The target is the flagellar protein FliT from Gammaproteobacteria.

Target sequence: MLQLVSTGSLDNQDCEQMQVSRKRFRLAKLLRSTEEILNRAQQGDWETVEKLEHLRQMELAICFAETDHDDSPEIIEALAALVHMNKEITRLVEEARNRLVDQQQAKEVRQQAARSYEWED

Starting nanobody, numbered sequentially along the chain: QVQLQESGGGLVQPGGSLRLSCAASGFLSSLSYARWYRQAPGEEREFVAFILIGSGLTNYADSVKGRFTISRDNGKNTLYLQMNSLKPEDTAVYFCVAVTRSLRSSWGQGTQVTVSS

Backbone model:
């Protein structure tokens, strides 16, 4: 039994190294996909942003669920980079939503003014 | 492995400016992101600035926001830290850190910045 005694220590070290490698691999992949989303958001390609956000959602949840106070400095810094990129993506999406709302309000004003000028008796 | 060489440190009066350079031995485009850290004597290393190499997205420690600017020149394979309005508390050894797309980091040897009061 690998509980608290001798054999658990040896298997524990190998298991920890495999888990660190999987964390690093998943986080590296997640950073690359997040950077692609950021690039598409900067280009205003919102359809692609929405699709890619949906595709990465599970991996994002897994990475944050795996977060551990004992994570290496490299992993902690990569998580911080991920958080920063997500904040910027959110900011860009919010700006785009605000522009869409403003454009719709401006269309309604123009349509109302156009109807006023088009009235003929 | 990417090799990093910092330069541009020195002695400057409070309120002055310095620009640090970090020359990389390989293409910056092979990196995911880079950071500047600093460490004063007897203190822990402190995060200063971050740049995402592809997009140019930046982030800064609160203590340097508005005064420091991180940038990169992919053509020269060089990272920069422009430091304005320097204060005595900015005195430290500054380190450039580059992180690959597989999340492996490389550190420069550091460059000393001293802001005399």
């Amino acid at each position: 039994m690998l509980q608290l005694v001798s054999t658990g220590s040896l298997d524990n070290q190998d298991c920890e190294q495999m888990q660190v490698s999987r964390k690093r691999f998943r986080l590296a992949k997640l950073l690359r996909s997040t950077e692609e989303i950021l690039n598409r958001a900067q280009q205003g390609d919102w359809e692609t942003v929405e699709k890619l956000e949906h595709l990465r959602q599970m991996e994002l949840a897994i990475c944050f669920a795996e977060t551990d106070h004992d994570d290496s400095p490299e992993i902690i810094e990569a998580l911080a980079a991920l958080v920063h990129m997500n904040k910027e993506i959110t900011r860009l999406v919010e700006e785009a939503r605000n522009r869409l709302v403003d454009q719709q309000q401006a269309k309604e004003v123009r349509q109302q003014a156009a109807r006023s000028y088009e009235w003929e008796d | 492995q990417v090799q990093l060489q910092e330069s541009g440190g020195g002695l400057v009066q409070p309120g002055g400016s310095l620009r640090l350079s970090c020359a990389a031995s390989g293409f910056l485009s092979s990196l995911s992101y880079a950071r500047w850290y600093r460490q004063a004597p007897g203190e822990e290393r402190e995060f200063v600035a971050f740049i995402l190499i592809g997009s140019g997205l930046t982030n800064y420690a609160d203590s340097v926001k508005g005064r420091f600017t991180i940038s990169r020149d992919n053509g020269k394979n060089t990272l920069y830290l422009q430091m304005n309005s320097l204060k005595p508390e900015d005195t430290a050894v500054y380190f450039c850190v580059a992180v690959t797309r597989s999340l492996r980091s490389s550190w420069g040897q550091g460059t000393q910045v001293t802001v005399s009061s």

Every structure and binding outcome here was predicted by computation, and none was measured.

## Round 1: positions 33, 35 and 103

The first variant was p.Tyr33Trp/p.Arg35Glu/p.Leu103Ile. In the binder's CDR1, Tyr33 hydrogen-bonded to the backbone of target Ala78 and lay against Ala81, while Arg35 formed a salt bridge with target Glu77. In CDR3, Leu103 nestled among the target's Arg24, Leu27, Ala28, Leu31 and Ala78.

For predicted binding, the combination was severely detrimental, and no reliable complex emerged. The charge reversal was the obvious suspect, since it would put an acid beside Glu77, but it was not tested alone.

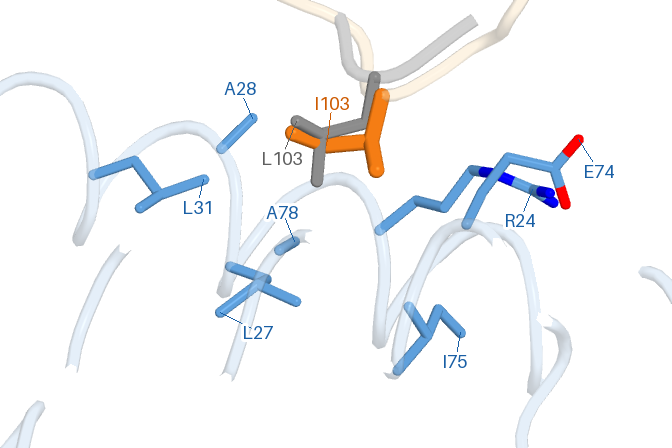
The p.Leu103Ile replacement near target Arg24, Leu27, Ala28, Leu31 and Ala78, with the old side chain gray, the new one orange and target residues blue. Throughout, dashed lines are the polar contacts of just the one model drawn; the text follows the consensus of the predictions, so the two can differ.

## Round 2: positions 54, 101 and 103

Next came p.Gly54Ser/p.Arg101Pro/p.Leu103Gly. The binder's Gly54, in CDR2, only grazed target Glu35. Arg101, in CDR3, made a backbone hydrogen bond to target Arg32, and Leu103 occupied the largely hydrophobic patch around target Ala28.

Introducing these replacements sharply lowered predicted binding and left the pose uncertain. Glycine would vacate that patch and proline could distort the loop, so either might have contributed.

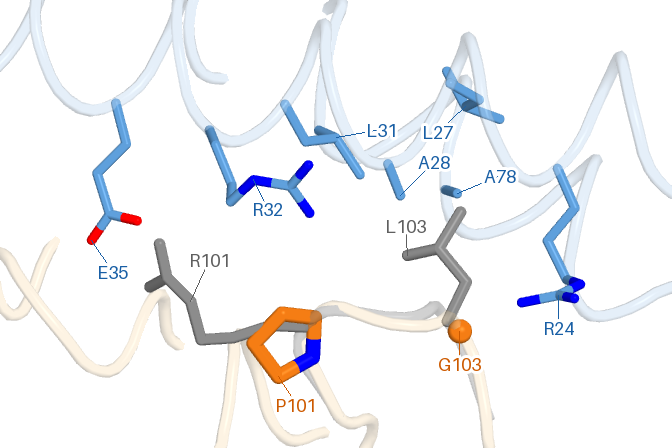
The p.Leu103Gly/p.Arg101Pro replacements superimposed on the incumbent's pose, near target Arg24, Ala28, Leu31 and Arg32.

## Round 3: positions 33 and 103

In p.Tyr33Phe/p.Leu103Phe, the binder gave up the hydroxyl that reached the backbone of target Ala78, and a ring replaced the leucine beside target Ala28 and Leu31.

Against the incumbent, still the starting design, the variant lost heavily on predicted affinity and could not be placed with confidence. A rigid ring may have been too large at 103, though this pairing did not separate that from the missing hydroxyl.

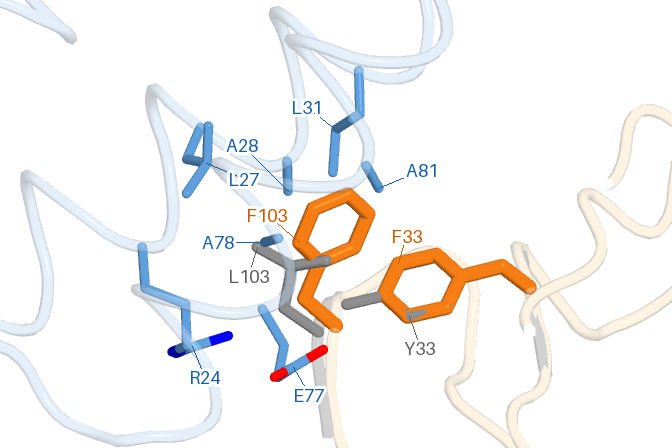
The p.Leu103Phe/p.Tyr33Phe replacements superimposed on the incumbent's pose, near target Ala28, Leu31, Ala78 and Ala81.

## Round 4: positions 57 and 102

The p.Leu57Tyr/p.Ser102Leu variant altered CDR2 and CDR3. Binder Leu57 rested on the target's Leu38, His84, Met85 and Glu88, whereas Ser102 merely brushed target Arg24 and Ala28.

Predicted binding was much lower, with no dependable pose. The tyrosine hydroxyl may have been awkward to accommodate, or the leucine may have upset CDR3; there were no contacts to judge by.

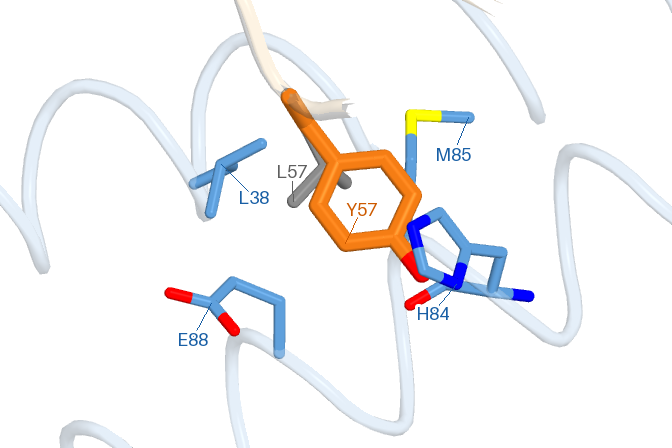
The p.Leu57Tyr replacement superimposed on the incumbent's pose, beside target Leu38, His84, Met85 and Glu88.

## Round 5: positions 33, 57 and 101

Three interface residues changed in p.Tyr33Leu/p.Leu57Ser/p.Arg101Gly. Tyr33 had met target Ala78 and Ala81, Leu57 had covered the surface around target Met85, and the backbone of Arg101 had bonded to target Arg32.

The binder's modelled hold loosened drastically, and its position became unclear. Every side chain shrank, so lost packing was a plausible cause, particularly with a small polar serine facing the target's Leu38 and Met85.

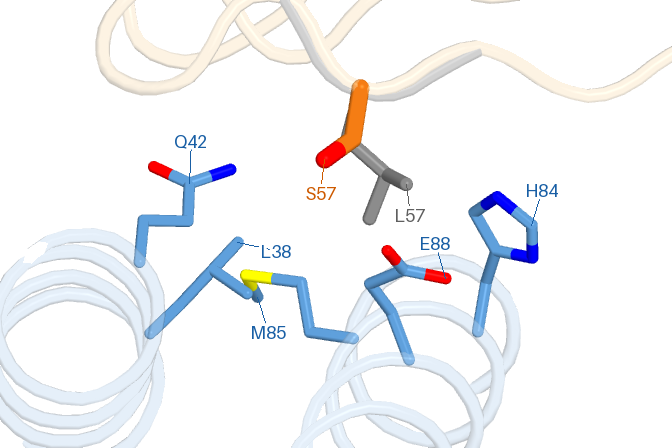
The p.Leu57Ser replacement superimposed on the incumbent's pose, facing target Leu38, His84, Met85 and Glu88.

## Round 6: positions 102 and 105

The p.Ser102Thr/p.Ser105Asp variant exchanged two CDR3 serines. Ser102 had little contact with FliT, but Ser105 sat against target Glu74 and hydrogen-bonded to it.

As far as predicted binding went, the pair was highly detrimental, yielding no trustworthy complex. Repulsion between the new aspartate and Glu74 seemed likely, although the threonine could not be excluded.

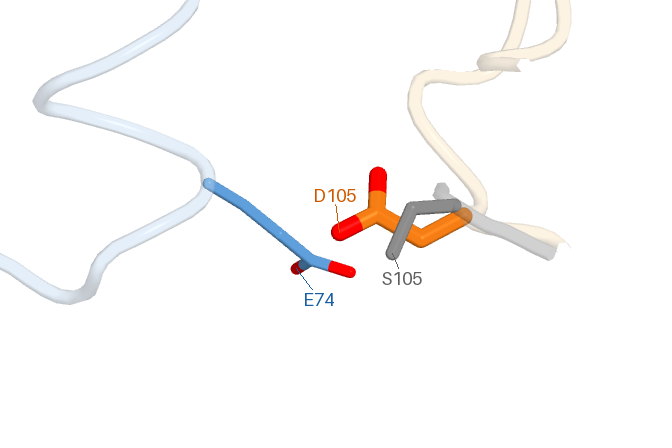
The p.Ser105Asp replacement superimposed on the incumbent's pose, next to target Glu74.

## Round 7: positions 102, 103 and 105

In p.Ser102Gly/p.Leu103Ile/p.Ser105Asn, all the changes fell in CDR3. They involved the serine skimming target Arg24 and Ala28, the leucine reaching target Leu27 and Leu31, and the serine bonded to target Glu74.

Introducing them greatly lowered predicted binding, and the pose was again unresolved. Asparagine carries no charge, so repulsion could not explain this result. Extra bulk at 105, or a more flexible loop with glycine at 102, might have.

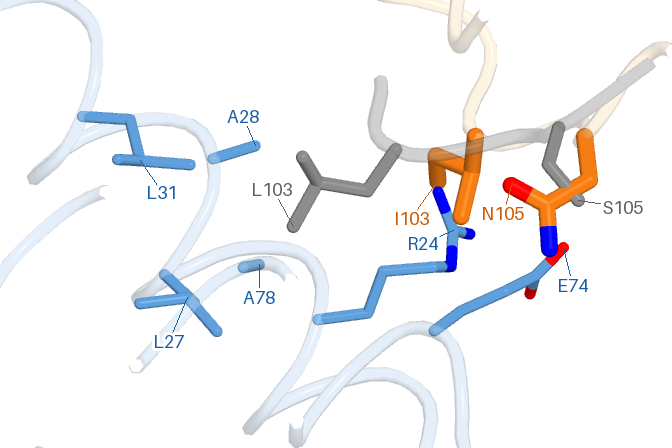
The p.Leu103Ile/p.Ser105Asn replacements superimposed on the incumbent's pose, near target Arg24, Ala28, Glu74 and Ala78.

## Round 8: positions 50 and 104

The next pair was p.Phe50Tyr/p.Arg104Pro. Phe50, in the binder's CDR2, lay against target Ala81 and His84, and Arg104, in CDR3, stood near the similarly charged target Arg24.

The variant lost to the incumbent on predicted affinity, less severely than its predecessors, but still lacked a convincing pose. Any relief of charge repulsion was perhaps outweighed by proline's constraint on the backbone or by a hydroxyl added to a packed ring.

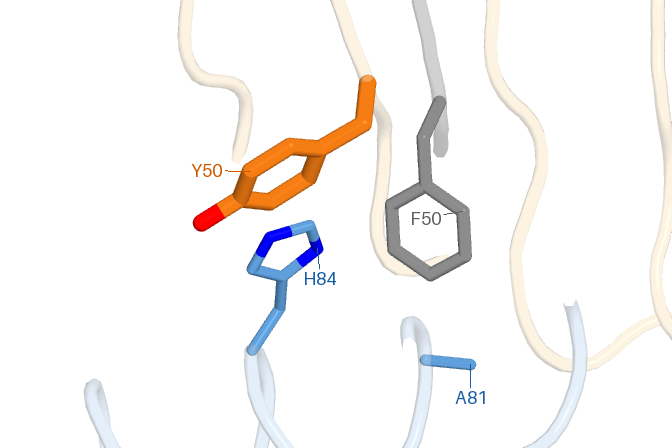
The p.Phe50Tyr replacement beside target Ala81 and His84.

## Round 9: positions 33, 103 and 105

The p.Tyr33Phe/p.Leu103Ile/p.Ser105Ala variant removed the binder hydroxyls that bonded to target Ala78 and Glu74, and reshaped the side chain in the patch around target Ala28.

Predicted binding was higher, and this became the incumbent. Phe33 contacted target Glu77, Ala78 and Ala81. Ile103 kept target Arg24, Ala28 and Ala78, trading Leu27 and Leu31 for Glu74, which Ala105 also touched. Elsewhere, binder Tyr37 settled against target Glu77, and Asn59 gained a hydrogen bond to target His84 as Leu57 and Thr58 lost contact with it.

Snug nonpolar packing may have been worth more than the hydroxyls, though no single replacement could be credited. Phe33 and Ile103 had both appeared in losing variants, so those losses probably owed more to the accompanying changes.

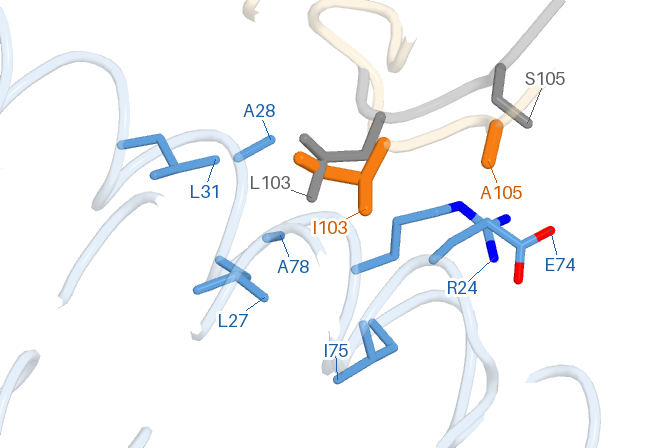
The p.Leu103Ile/p.Ser105Ala replacements near target Arg24, Ala28, Glu74 and Ala78.

## Round 10: position 102

The single replacement p.Ser102Asp put an acid where the binder's serine had just skirted target Arg24.

The modelled hold on the target was essentially unchanged, and the incumbent stayed. Asp102 made only glancing contact with target Arg24 and Ala28 and formed no salt bridge, which probably explained why its charge brought nothing.

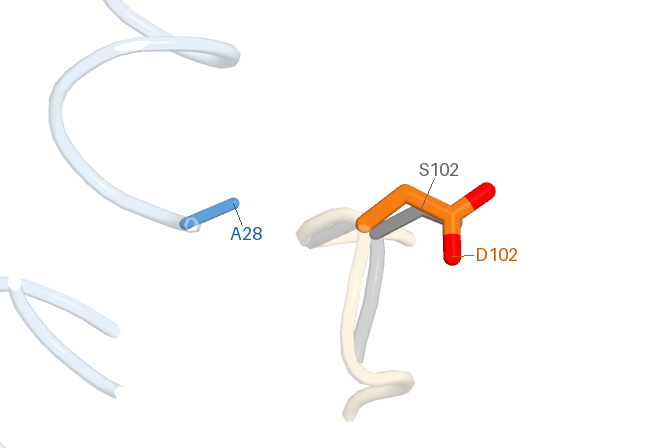
The p.Ser102Asp replacement near target Ala28.

## Round 11: positions 32 and 102

The aspartate returned in p.Ser32Tyr/p.Ser102Asp. Both serines were marginal: Ser32, in CDR1, scarcely reached target Leu31, and Ser102 scarcely reached target Arg24.

For predicted binding the pair was beneficial, and both were carried forward. Tyr32 lay across target Leu31 and Glu35, hydrogen-bonding to Glu35 and to the backbone of Leu31. Binder Phe47 also came onto target His84, and Val99 onto target Glu77. Since Asp102 remained peripheral and had been neutral alone, the gain most likely came from the tyrosine bridging a gap that serine could not span.

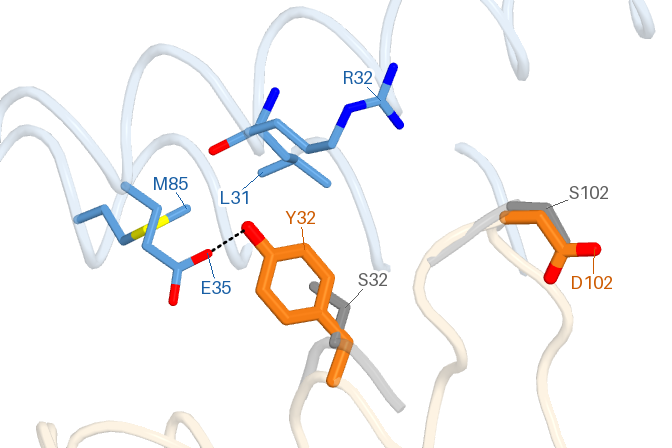
The p.Ser32Tyr/p.Ser102Asp replacements, shown with target Leu31, Arg32, Glu35 and Met85.

## Round 12: position 32

With p.Tyr32Phe, the binder lost only the hydroxyl of the residue that packed against and hydrogen-bonded to target Leu31 and Glu35.

Introducing it lowered predicted binding, so tyrosine stayed. The ring still covered the same residues, but its hydrogen bonds were gone. Binder Val99 left target Glu77, while Leu57 picked up target Leu38 and Ile103 target Leu27. The hydroxyl appeared to matter here, presumably because it had well-placed polar partners.

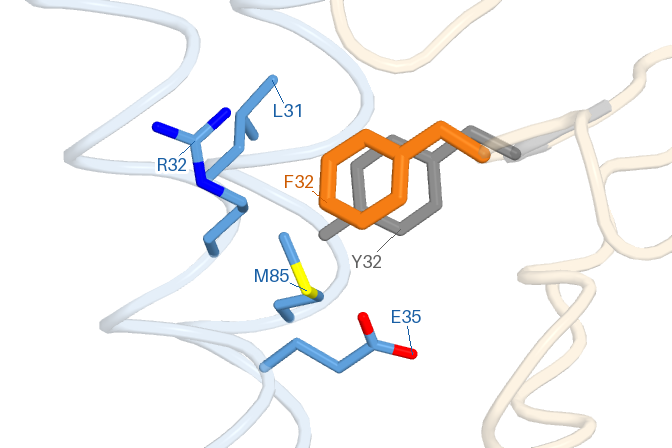
The p.Tyr32Phe replacement beside target Leu31, Arg32, Glu35 and Met85.

## Round 13: position 103

The p.Ile103Trp replacement acted on a residue that sat among target Arg24, Ala28, Glu74 and Ala78, with its backbone bonded to Arg24.

Against the incumbent, it lost badly on predicted affinity, and no credible pose remained. The indole was probably too large for this niche between helical segments, in keeping with the earlier phenylalanine variant.

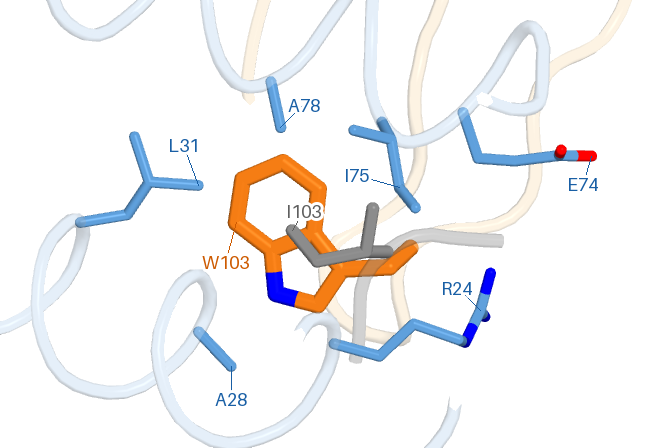
The p.Ile103Trp replacement among target Arg24, Ala28, Glu74 and Ala78.

## Round 14: positions 33 and 103

In p.Phe33Tyr/p.Ile103Gly, the ring lying on target Glu77 and Ala81 regained its hydroxyl, and the side chain between target Ala28 and Ala78 was removed.

Predicted binding was far lower, with the binder's placement in doubt. The starting design had accommodated Tyr33, so the emptied niche at 103 was the likelier cause.

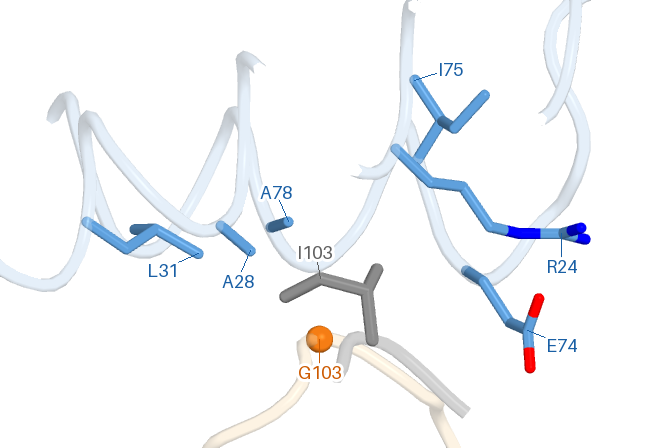
The p.Ile103Gly replacement among target Arg24, Ala28, Glu74 and Ala78.

## Round 15: positions 35 and 59

Next was p.Arg35Lys/p.Asn59Tyr. Binder Arg35 paired with target Glu77 and hydrogen-bonded to target His84, while Asn59, in CDR2, both touched and hydrogen-bonded to that histidine.

The modelled hold loosened greatly, leaving no well-defined complex. Lysine kept the charge but may have lacked the reach of arginine's guanidinium, and tyrosine may have crowded His84. The two effects were not separated.

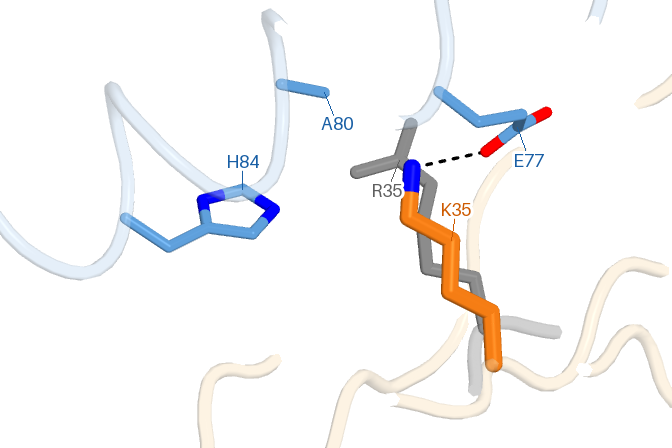
The p.Arg35Lys replacement near target Glu77, Ala80 and His84.

## Round 16: position 57

The p.Leu57Phe replacement enlarged a CDR2 residue that by now contacted only target Met85 and Glu88.

As far as predicted binding went, it was beneficial, and the variant became the incumbent. Phe57 extended over target Leu38 and His84 as well, and binder Arg35 gained contact with target Ala80. The broader ring probably covered this partly hydrophobic surface more fully. That suggested the loss in round 4 had come from tyrosine's hydroxyl, the accompanying Leu102 or the different background, rather than from ring size.

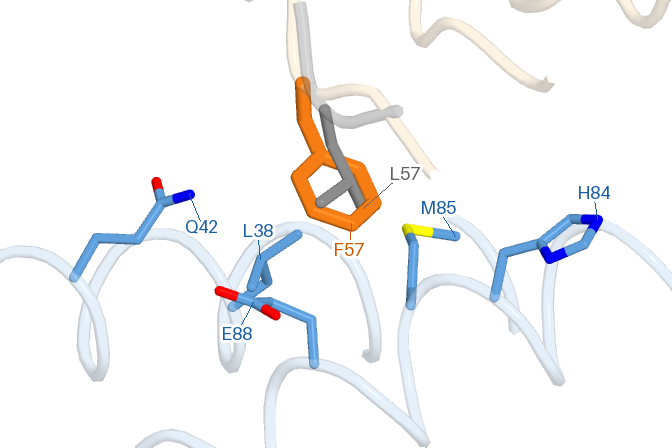
The p.Leu57Phe replacement against target Leu38, His84, Met85 and Glu88.

## Round 17: positions 102 and 105

The p.Asp102Val/p.Ala105Tyr variant returned to CDR3. Asp102 hardly met target Arg24, while Ala105 sat against target Glu74 and bonded to it through the backbone.

Introducing the pair lowered predicted binding steeply, and the incumbent stayed. Val102 made a backbone hydrogen bond to target Arg24. Tyr105 touched target Pro73 and Glu74 but lost the backbone bond, and binder Tyr37 gained packing and a hydrogen bond with target Glu77. These contacts did not explain so large a loss, though every variant with a residue larger than serine at 105 had fared badly.

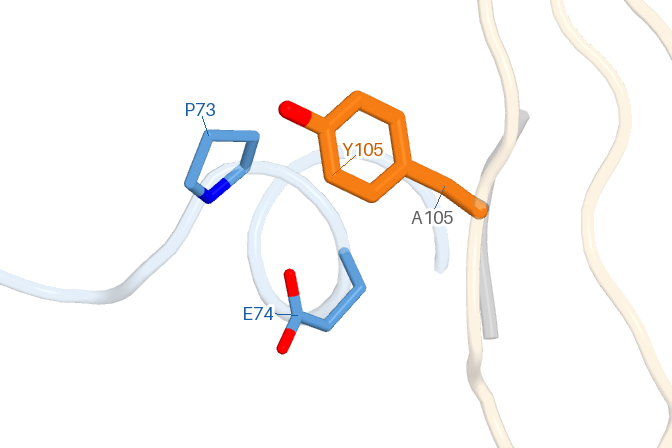
The p.Ala105Tyr replacement beside target Pro73 and Glu74.

## The resulting design

The best design came from round 16 and carried p.Ser32Tyr/p.Tyr33Phe/p.Leu57Phe/p.Ser102Asp/p.Leu103Ile/p.Ser105Ala. It was predicted to bind far better than the start, with a confidently modelled interface.

Final sequence: QVQLQESGGGLVQPGGSLRLSCAASGFLSSLYFARWYRQAPGEEREFVAFILIGSGFTNYADSVKGRFTISRDNGKNTLYLQMNSLKPEDTAVYFCVAVTRDIRASWGQGTQVTVSS

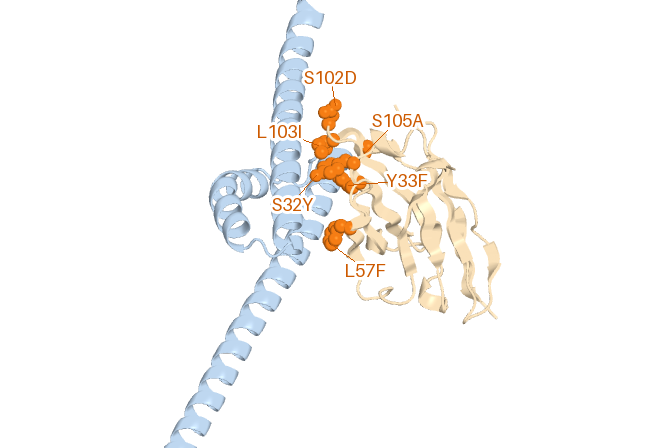
The whole final complex, with the target pale blue, the binder pale orange and side chains that differ from the start as orange spheres.

On this helical surface of FliT, the predictions favored closely fitted nonpolar side chains with a few well-placed polar groups. They preferred tyrosine at binder position 32, with its hydroxyl bonded to target Leu31 and Glu35, and phenylalanine at 57, spanning target Leu38, His84, Met85 and Glu88. Position 103 suited a medium aliphatic residue such as isoleucine between target Ala28 and Ala78. The best design also placed Phe33 and Phe50 over target Ala81, and a small residue at 105 against target Glu74.

Around this packing, the models favored keeping binder Arg35 and framework Arg45 paired with target Glu77, Arg101 paired with target Glu35, and Asn59 bonded to target His84, though none was tested alone. Position 102 accepted serine or aspartate equally. The clearest things to avoid were tryptophan at 103 and loss of the hydroxyl at 32. On the weaker evidence of combined replacements, the predictions also disfavored glycine or phenylalanine at 103, larger residues at 105, proline at 101 or 104, and acids facing target Glu74 or Glu77.